Biochemist: The target is the Spo0E-like sporulation regulatory protein from Bacilli: MLGLLVSEREVKEIEYLIKRELEEILFDIEDSRIDSVVKDTMQQRYRVLYQLFRRIASHQDVLRYLPRDKLY

The starting nanobody, numbered sequentially, is: EVQLVESGGGLVKPGGSLRLSCAASGRTFSFYFYAWFRQAPGKEREFVSAISFFGRTLYADSVKGRFTISRDNAKNSLYLQMNSLRAEDTAVYYCAATTNVFILKSESTYEYWGQGTLVTVSS

Structure prediction before any mutation:
């Protein structure tokens, strides 16, 4: 377990970066040319990032990006 | 709620270009993911392109490389630049909006729809 002390400004930047990456994954996973093993890896990355995101994001955004059992 | 109005449809020759616009009014334009769908006579409505909140884009395989979706948050407008048009691109084109970030190629994902603009590609 590692701890990180961040400012309120840094938290807002982290939230923005995570939200942007969540969107990137969601759009990439829609590409029919991507192999299912790679899509499963993308799905795992999404879930890890989402768990970080939910600790700092607004309630509205936590619900909006909540992953389903399958993303594709 | 958001209201959507398409424009820019018309008659164009094969190989030609056309730019569609979709004006959004109501709630803040930047809240939504936007898409273009199209429906040819006698066919089901099919996905054409989508654009995310941050501007990430997605295209149907049949239009990839020929069509370009864009959004202008300052003008509350969505655009579809259509190049190298073919007869099979003839359809009514609809813009659509959703707050749902999943399953972006399904028409059932989209909550709000425009009335459509006709594009005819013919010699």
């Amino acid at each position: 377990m590692l701890g990180l002390l961040v400012s309120e400004r840094e938290v807002k930047e982290i939230e923005y970066l995570i939200k942007r990456e969540l969107e990137e994954i969601l759009f990439d996973i829609e590409d029919s040319r991507i192999d299912s093993v790679v899509k499963d890896t993308m799905q795992q990355r999404y879930r890890v990032l989402y768990q970080l995101f939910r600790r700092i994001a607004s309630h509205q955004d936590v619900l909006r990006y909540l992953p389903r059992d399958k993303l594709y | 709620e958001v209201q959507l109005v398409e424009s820019g449809g018309g008659l164009v020759k094969p190989g030609g270009s056309l730019r569609l616009s979709c004006a959004a009014s109501g709630r803040t334009f930047s809240f939504y993911f936007y898409a273009w769908f199209r429906q040819a006579p006698g066919k089901e409505r099919e996905f054409v392109s989508a654009i995310s909140f941050f501007g990430r884009t997605l295209y149907a395989d049949s239009v990839k490389g020929r069509f370009t979706i864009s959004r202008d948050n300052a003008k509350n407008s969505l655009y579809l630049q259509m190049n190298s048009l073919r007869a099979e691109d003839t359809a009514v084109y609809y813009c659509a909006a959703t707050t749902n970030v999943f399953i972006l190629k399904s028409e059932s994902t989209y909550e709000y729809w425009g009335q459509g603009t006709l594009v005819t590609v013919s010699s």

Every structure and outcome here is predicted, and none is measured.

How is binding affected by the binder mutations Ser52→Arg + Val101→Tyr + Phe102→Val?

Structural biologist: Negatively, by prediction, so the start remains our working design. Neither it nor this CDR2 and CDR3 mutant docks reliably, so contacts can't explain the difference.

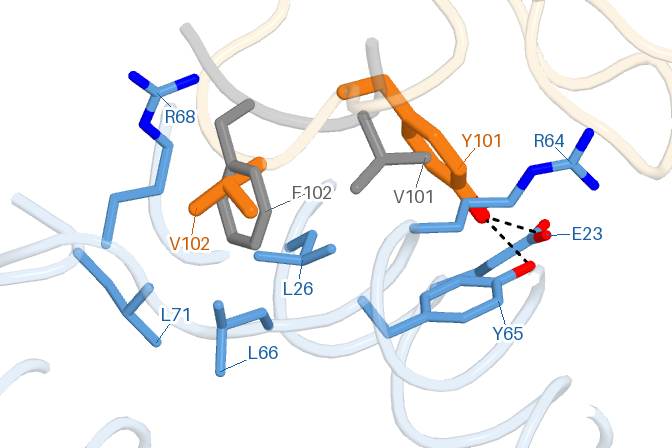
Val101→Tyr + Phe102→Val, with old side chains gray, new ones orange, and target residues, including Leu26 and Tyr65, blue. Only one of the repeated predictions is pictured each time, with dashes for its possible hydrogen bonds; the text counts only contacts that most of the models share.

Biochemist: Does Arg56→Asp, in CDR2, push affinity up or down?

Structural biologist: Down, the prediction says. The target may prefer a positive charge here, but there is no trustworthy pose to check.

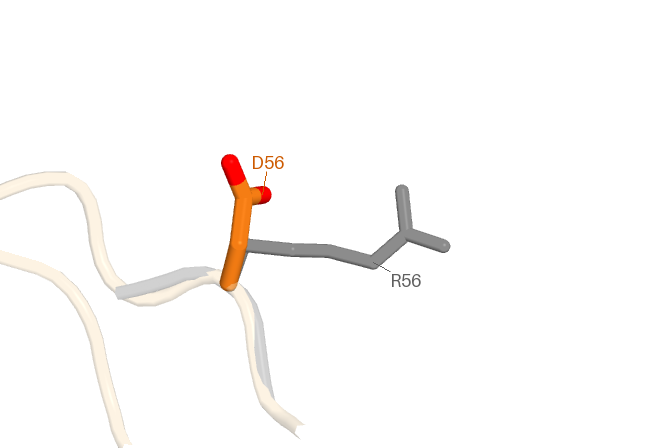
Arg56→Asp, with the old binder overlaid on the new pose and no target residue close enough to draw.

Biochemist: In which direction does Phe31→Glu, in CDR1, push binding?

Structural biologist: Upward, as modelled, and this becomes the working design. A credible pose appears, with a backbone hydrogen bond from Glu31 to target Arg64. An acid plausibly suits that basic neighbor.

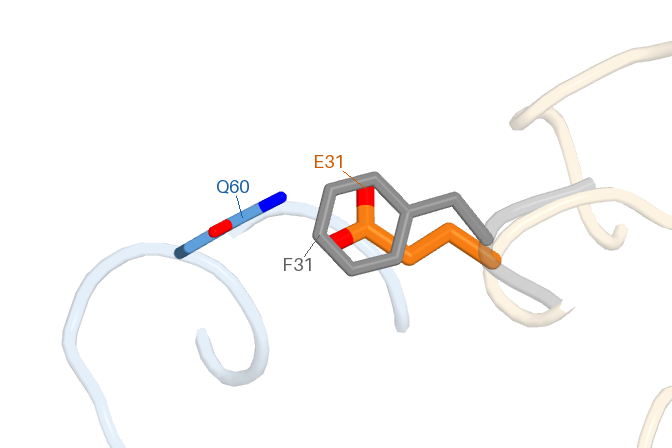
Phe31→Glu, shown with target Gln60.

Biochemist: Would Ala50→Ile + Ser52→Lys + Thr57→Leu be expected to raise or lower binding?

Structural biologist: Lower it, most likely. All three original CDR2 residues lie against target Phe27, Ala50 and Thr57 only lightly, and Ser52 hydrogen-bonds to target Glu23. The mutant has no dependable pose, perhaps because larger side chains crowd that ring.

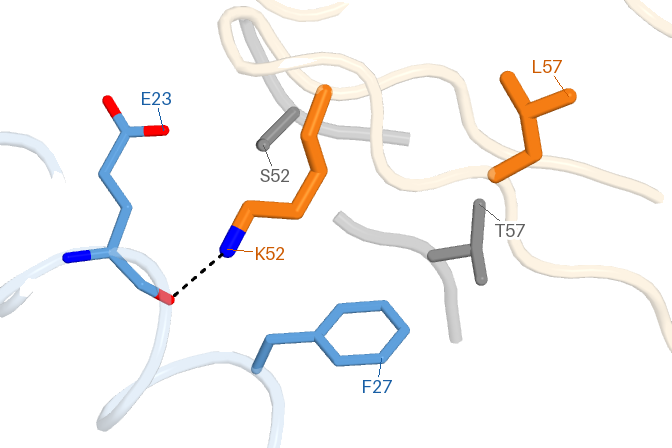
Ser52→Lys + Thr57→Leu, with target Glu23 and Phe27.

Biochemist: Where does Ala50→His + Arg56→Asn stand relative to the working design?

Structural biologist: Far behind in predicted binding. In CDR2, Arg56 rests against target Phe27 and forms salt bridges with target Glu24 and Asp28. Neutral asparagine can't replace those bridges, and histidine may crowd Phe27. Either could explain why the pose becomes uncertain.

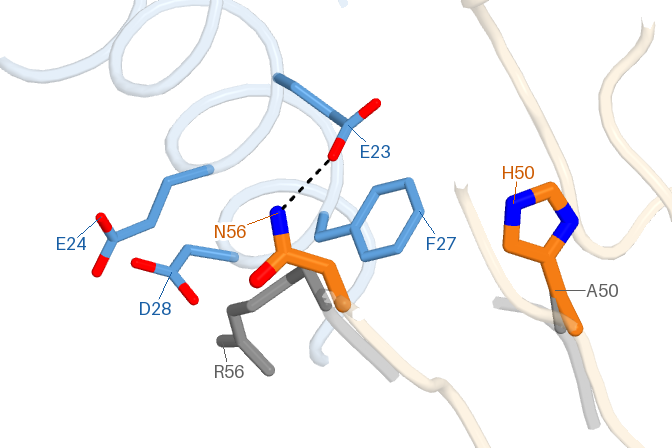
Ala50→His + Arg56→Asn, with target Glu24, Phe27 and Asp28.

Biochemist: How is binding affected by Phe33→Val + Ile103→Leu + Leu104→Val?

Structural biologist: Very positively in the prediction, and all three carry forward. Positions 33 in CDR1 and 104 in CDR3 still touch target Phe27, while 103 and 104 keep backbone hydrogen bonds to target Glu30. Position 33 leaves target Glu23, and binder Glu31 gains salt bridges to target Lys19 and Arg64. Smaller side chains may let the binder seat better, though no mutation can be credited alone.

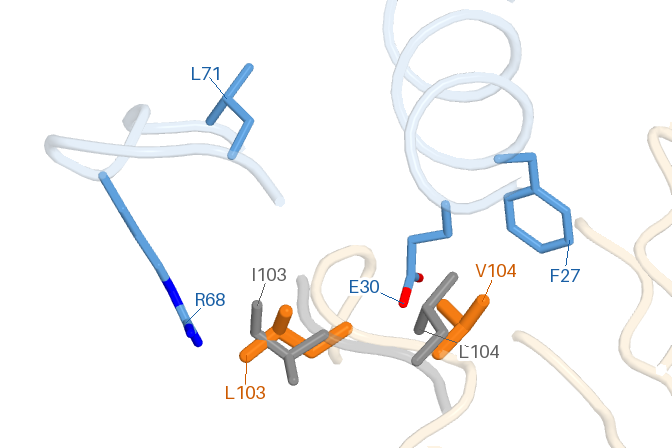
Ile103→Leu + Leu104→Val, with target Phe27, Glu30, Arg68 and Leu71.

Biochemist: Does Phe29→Trp, in CDR1, move affinity up or down?

Structural biologist: Neither direction, as computed. Both rings lean on target Arg64, and the larger seems to add nothing, so Phe29 stays.

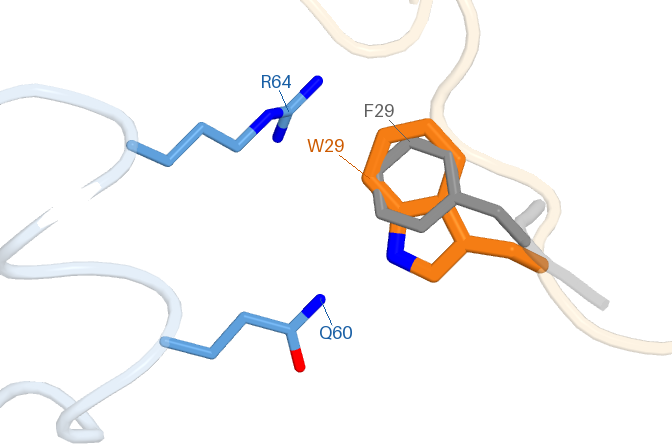
Phe29→Trp, with target Gln60 and Arg64.

Biochemist: In which direction does Arg56→Tyr + Val101→Tyr + Val104→Leu push binding?

Structural biologist: Steeply downward, by prediction. Tyr56 still touches target Phe27 but gives up arginine's salt bridges. In CDR3, Tyr101 adds contact with target Arg64, while position 104 loses its backbone bond to target Glu30. The extra packing apparently can't repay the lost polar interactions.

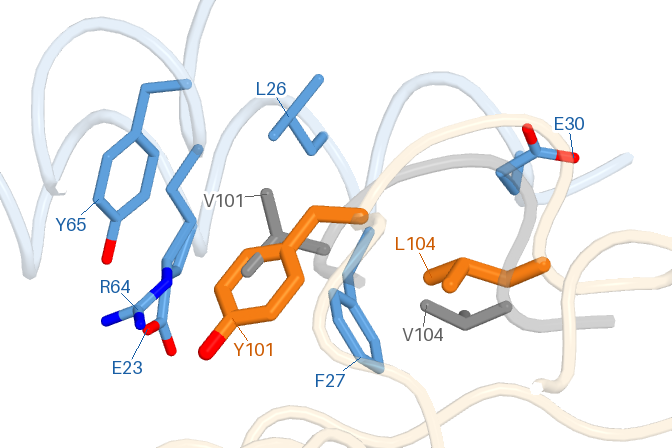
Val101→Tyr + Val104→Leu, with target Phe27, Glu30, Arg64 and Tyr65.

Biochemist: Would Phe53→Arg + Phe54→Arg, in CDR2, be expected to raise or lower binding?

Structural biologist: Lower it greatly, most likely. Phe53 only grazes the target, but Phe54 lies along its helical residues Tyr16, Lys19, Arg20 and Glu23. The arginines pair with target Glu23 and Glu21, yet position 54 abandons its patch and Arg53 approaches the like-charged target Arg20. New salt bridges seem a poor exchange for that packing.

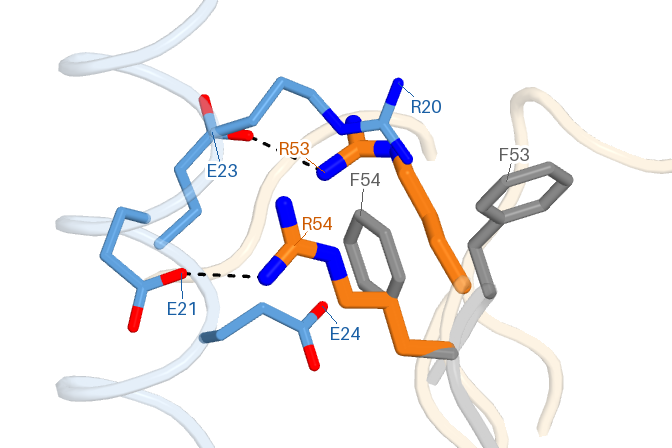
Phe53→Arg + Phe54→Arg, with target Arg20, Glu21, Glu23 and Glu24, the old binder overlaid on the new pose.

Biochemist: Where does Phe54→Asp + Thr99→Met + Val104→Met stand against the working design?

Structural biologist: Far behind, as modelled, with no reliable pose. It removes the Phe54 ring and alters CDR3 residues whose backbones bond to target Arg64 and Glu30. I can't separate those effects.

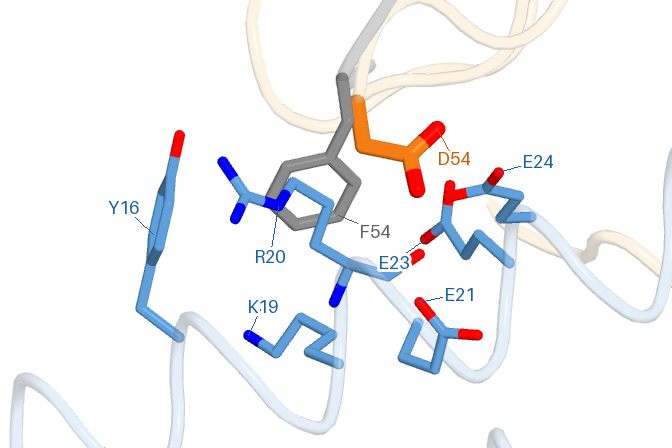
Phe54→Asp, with target Tyr16, Lys19, Arg20 and Glu23, the mutant overlaid on the earlier pose.

Biochemist: How is binding affected by Phe29→Val + Phe54→Val?

Structural biologist: Very negatively, the prediction says. Position 29 loses its hold on target Arg64. Val54 keeps the same target neighbors and adds a backbone bond to Glu23, but probably covers them less fully than a ring. Binder Glu31 also loses its bridge to target Lys19.

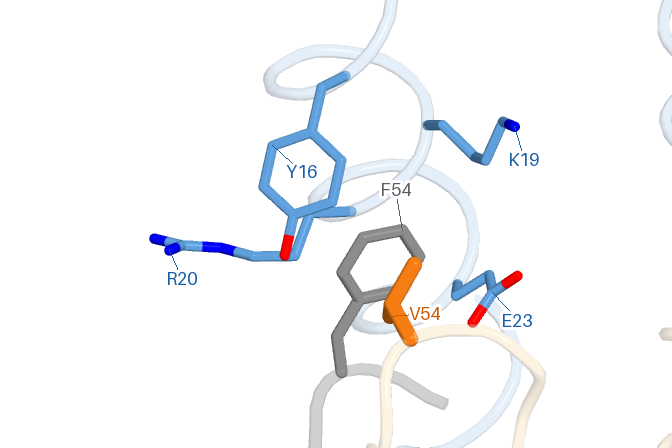
Phe54→Val, with target Tyr16, Lys19, Arg20 and Glu23.

Biochemist: Does Arg56→Tyr + Leu103→Lys push affinity up or down?

Structural biologist: Down, as computed. Lys103 preserves the backbone bond to target Glu30. Tyr56 spreads onto target Arg20 and Glu23 but can't form salt bridges with Glu24 and Asp28, which I suspect is the main cost.

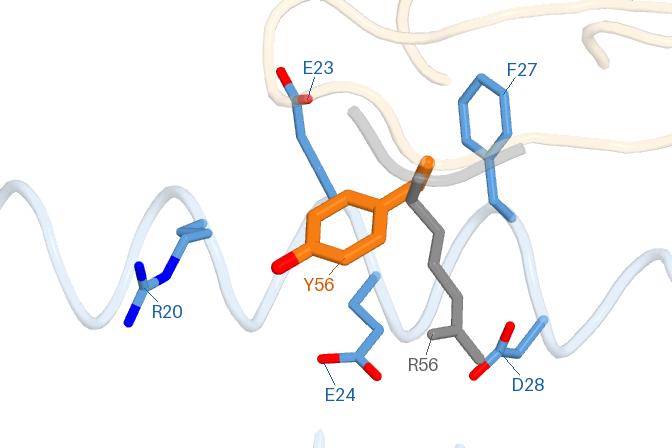
Arg56→Tyr, with target Arg20, Glu23, Glu24, Phe27 and Asp28.

Biochemist: In which direction does Phe102→Arg + Val104→Ala push binding?

Structural biologist: Sharply downward, by prediction. In CDR3, Phe102 nestles among target Leu26, Tyr46, Tyr65, Pro67, Arg68 and Leu71. Arginine would bring charge into that largely hydrophobic pocket, and alanine offers target Phe27 less surface than valine. That is inference, since the mutant can't be placed with confidence.

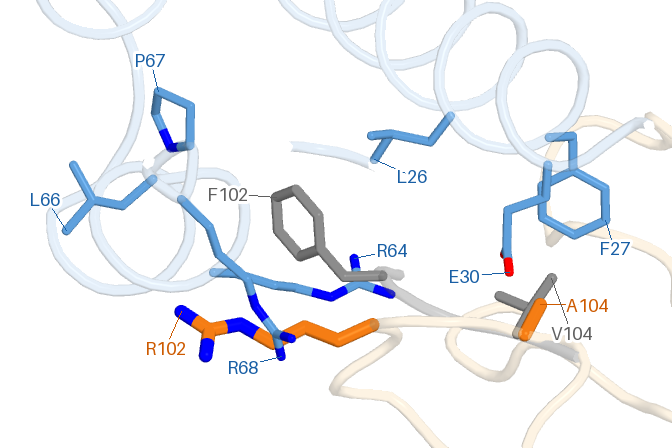
Phe102→Arg + Val104→Ala, with target Leu26, Phe27, Pro67 and Arg68, the mutant overlaid on the earlier pose.

Biochemist: Would Val101→His be expected to raise or lower binding?

Structural biologist: Lower it, and by a lot, in the prediction. Val101 fits against target Glu23, Leu26 and Tyr65. Histidine gains a hydrogen bond to Glu23 but leaves Leu26, and binder Thr99 loses its backbone bond to target Arg64. This CDR3 site seems to want something compact and nonpolar.

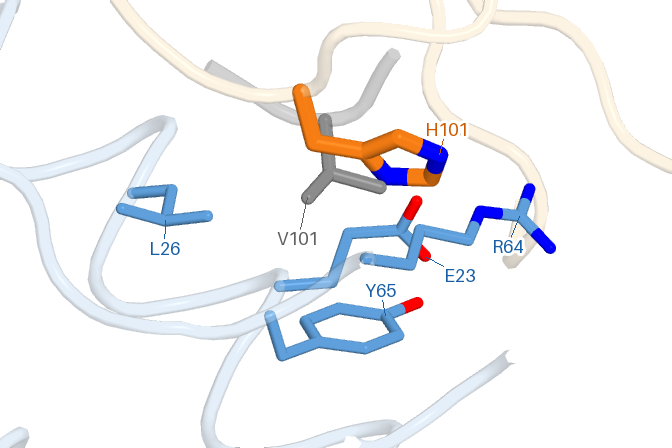
Val101→His, with target Glu23, Leu26, Arg64 and Tyr65.

Biochemist: Where does Phe54→Val + Val104→Leu stand relative to the working design?

Structural biologist: Far behind in modelled binding. Leu104 keeps valine's contacts, but position 54 no longer reaches target Arg20. Binder Glu31 loses its bridge to target Lys19 and its backbone bond to target Arg64, suggesting that the binder shifts.

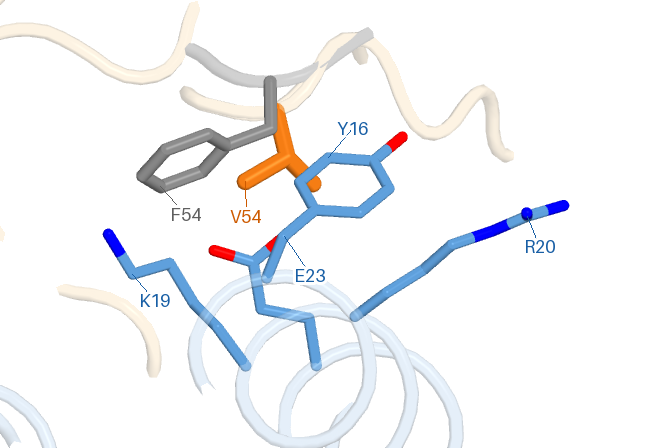
Phe54→Val, with target Tyr16, Lys19, Arg20 and Glu23, the old binder overlaid on the new pose.

Biochemist: How is binding affected by Phe54→Tyr?

Structural biologist: Negatively, as predicted. The ring keeps its neighbors and adds a hydrogen bond to target Lys19, while binder Phe29 slips off target Arg64. Those contacts don't clearly explain the decline; stripping water from the hydroxyl may cost more than the bond returns.

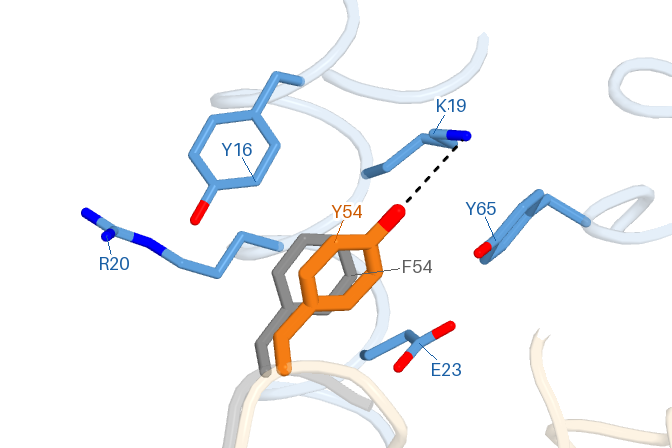
Phe54→Tyr, with target Tyr16, Lys19, Arg20 and Glu23.

Biochemist: Does Val33→Thr, in CDR1, push affinity up or down?

Structural biologist: Neither, it seems from the prediction. Threonine has much the same shape as valine and likewise meets target Phe27. The working design keeps Val33.

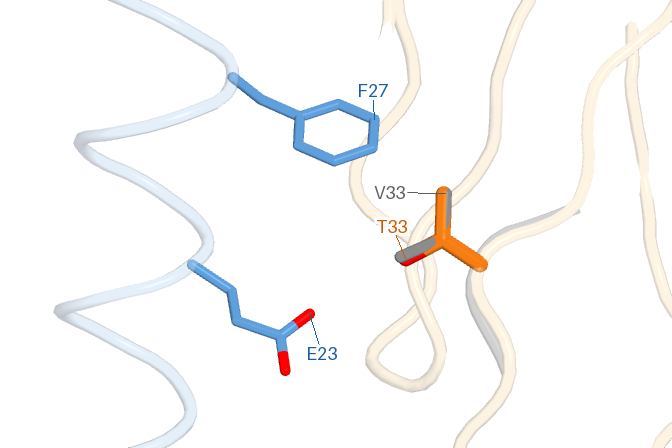
Val33→Thr, with target Glu23 and Phe27.

Biochemist: In which direction does Phe53→Gln + Leu103→Ile push binding?

Structural biologist: Upward, as computed, and both are kept. In CDR2, Gln53 packs against and hydrogen-bonds to target Glu23, which phenylalanine merely brushes. In CDR3, Ile103 trades the backbone bond to target Glu30 for contact with target loop residues Leu71 and Tyr72. Either the polar match or the hydrophobic contact could be responsible.

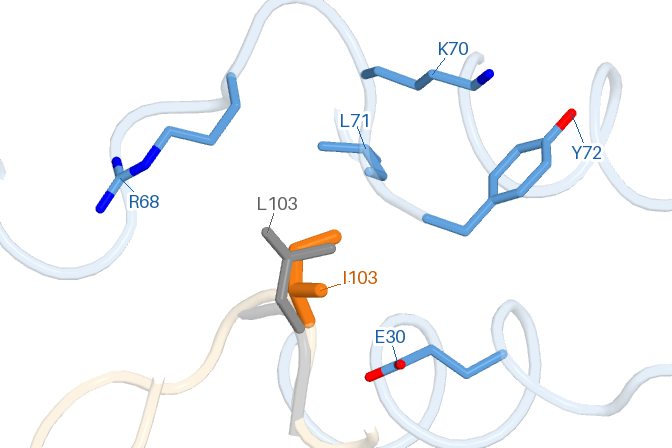
Leu103→Ile, with target Glu30, Leu71 and Tyr72.

Biochemist: Which design comes out best overall?

Structural biologist: The one carrying Phe31→Glu + Phe33→Val + Phe53→Gln + Leu104→Val, with position 103 back at its original isoleucine. It has a confidently modelled interface and is predicted to bind far better than the start: EVQLVESGGGLVKPGGSLRLSCAASGRTFSEYVYAWFRQAPGKEREFVSAISQFGRTLYADSVKGRFTISRDNAKNSLYLQMNSLRAEDTAVYYCAATTNVFIVKSESTYEYWGQGTLVTVSS

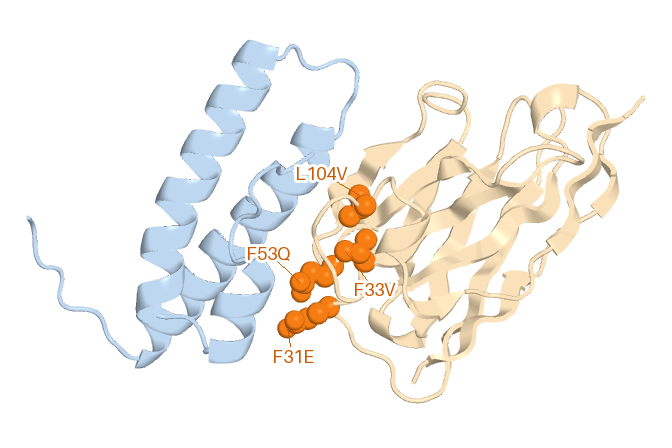
The final complex, with the target pale blue, the binder pale orange, and side chains that differ from the start as orange spheres.

Biochemist: So what does this target want from a binder?

Structural biologist: The predictions favor phenylalanine at binder position 54, against the helix bearing target Tyr16 and Arg20, and at 102, in the pocket around target Leu26 and Tyr65, with a compact, nonpolar valine beside it at 101. Around target Phe27, they favor small side chains at binder positions 33, 50, 52 and 104, though that evidence comes mostly from combined mutations.

They also favor matched polar partners: binder Glu31 for target Lys19 and Arg64, binder Arg56 for the acidic patch at target Asp28, and probably binder Gln53 for target Glu23. The CDR3 backbone holds target Arg64 through Thr99, and target Glu30 through Val104 and Lys105.

They argue against removing the positive charge at binder position 56, replacing Phe54 even with tyrosine, enlarging 101 or putting a charge at 102. A new hydrogen bond or salt bridge is unlikely to help if it disturbs that packing.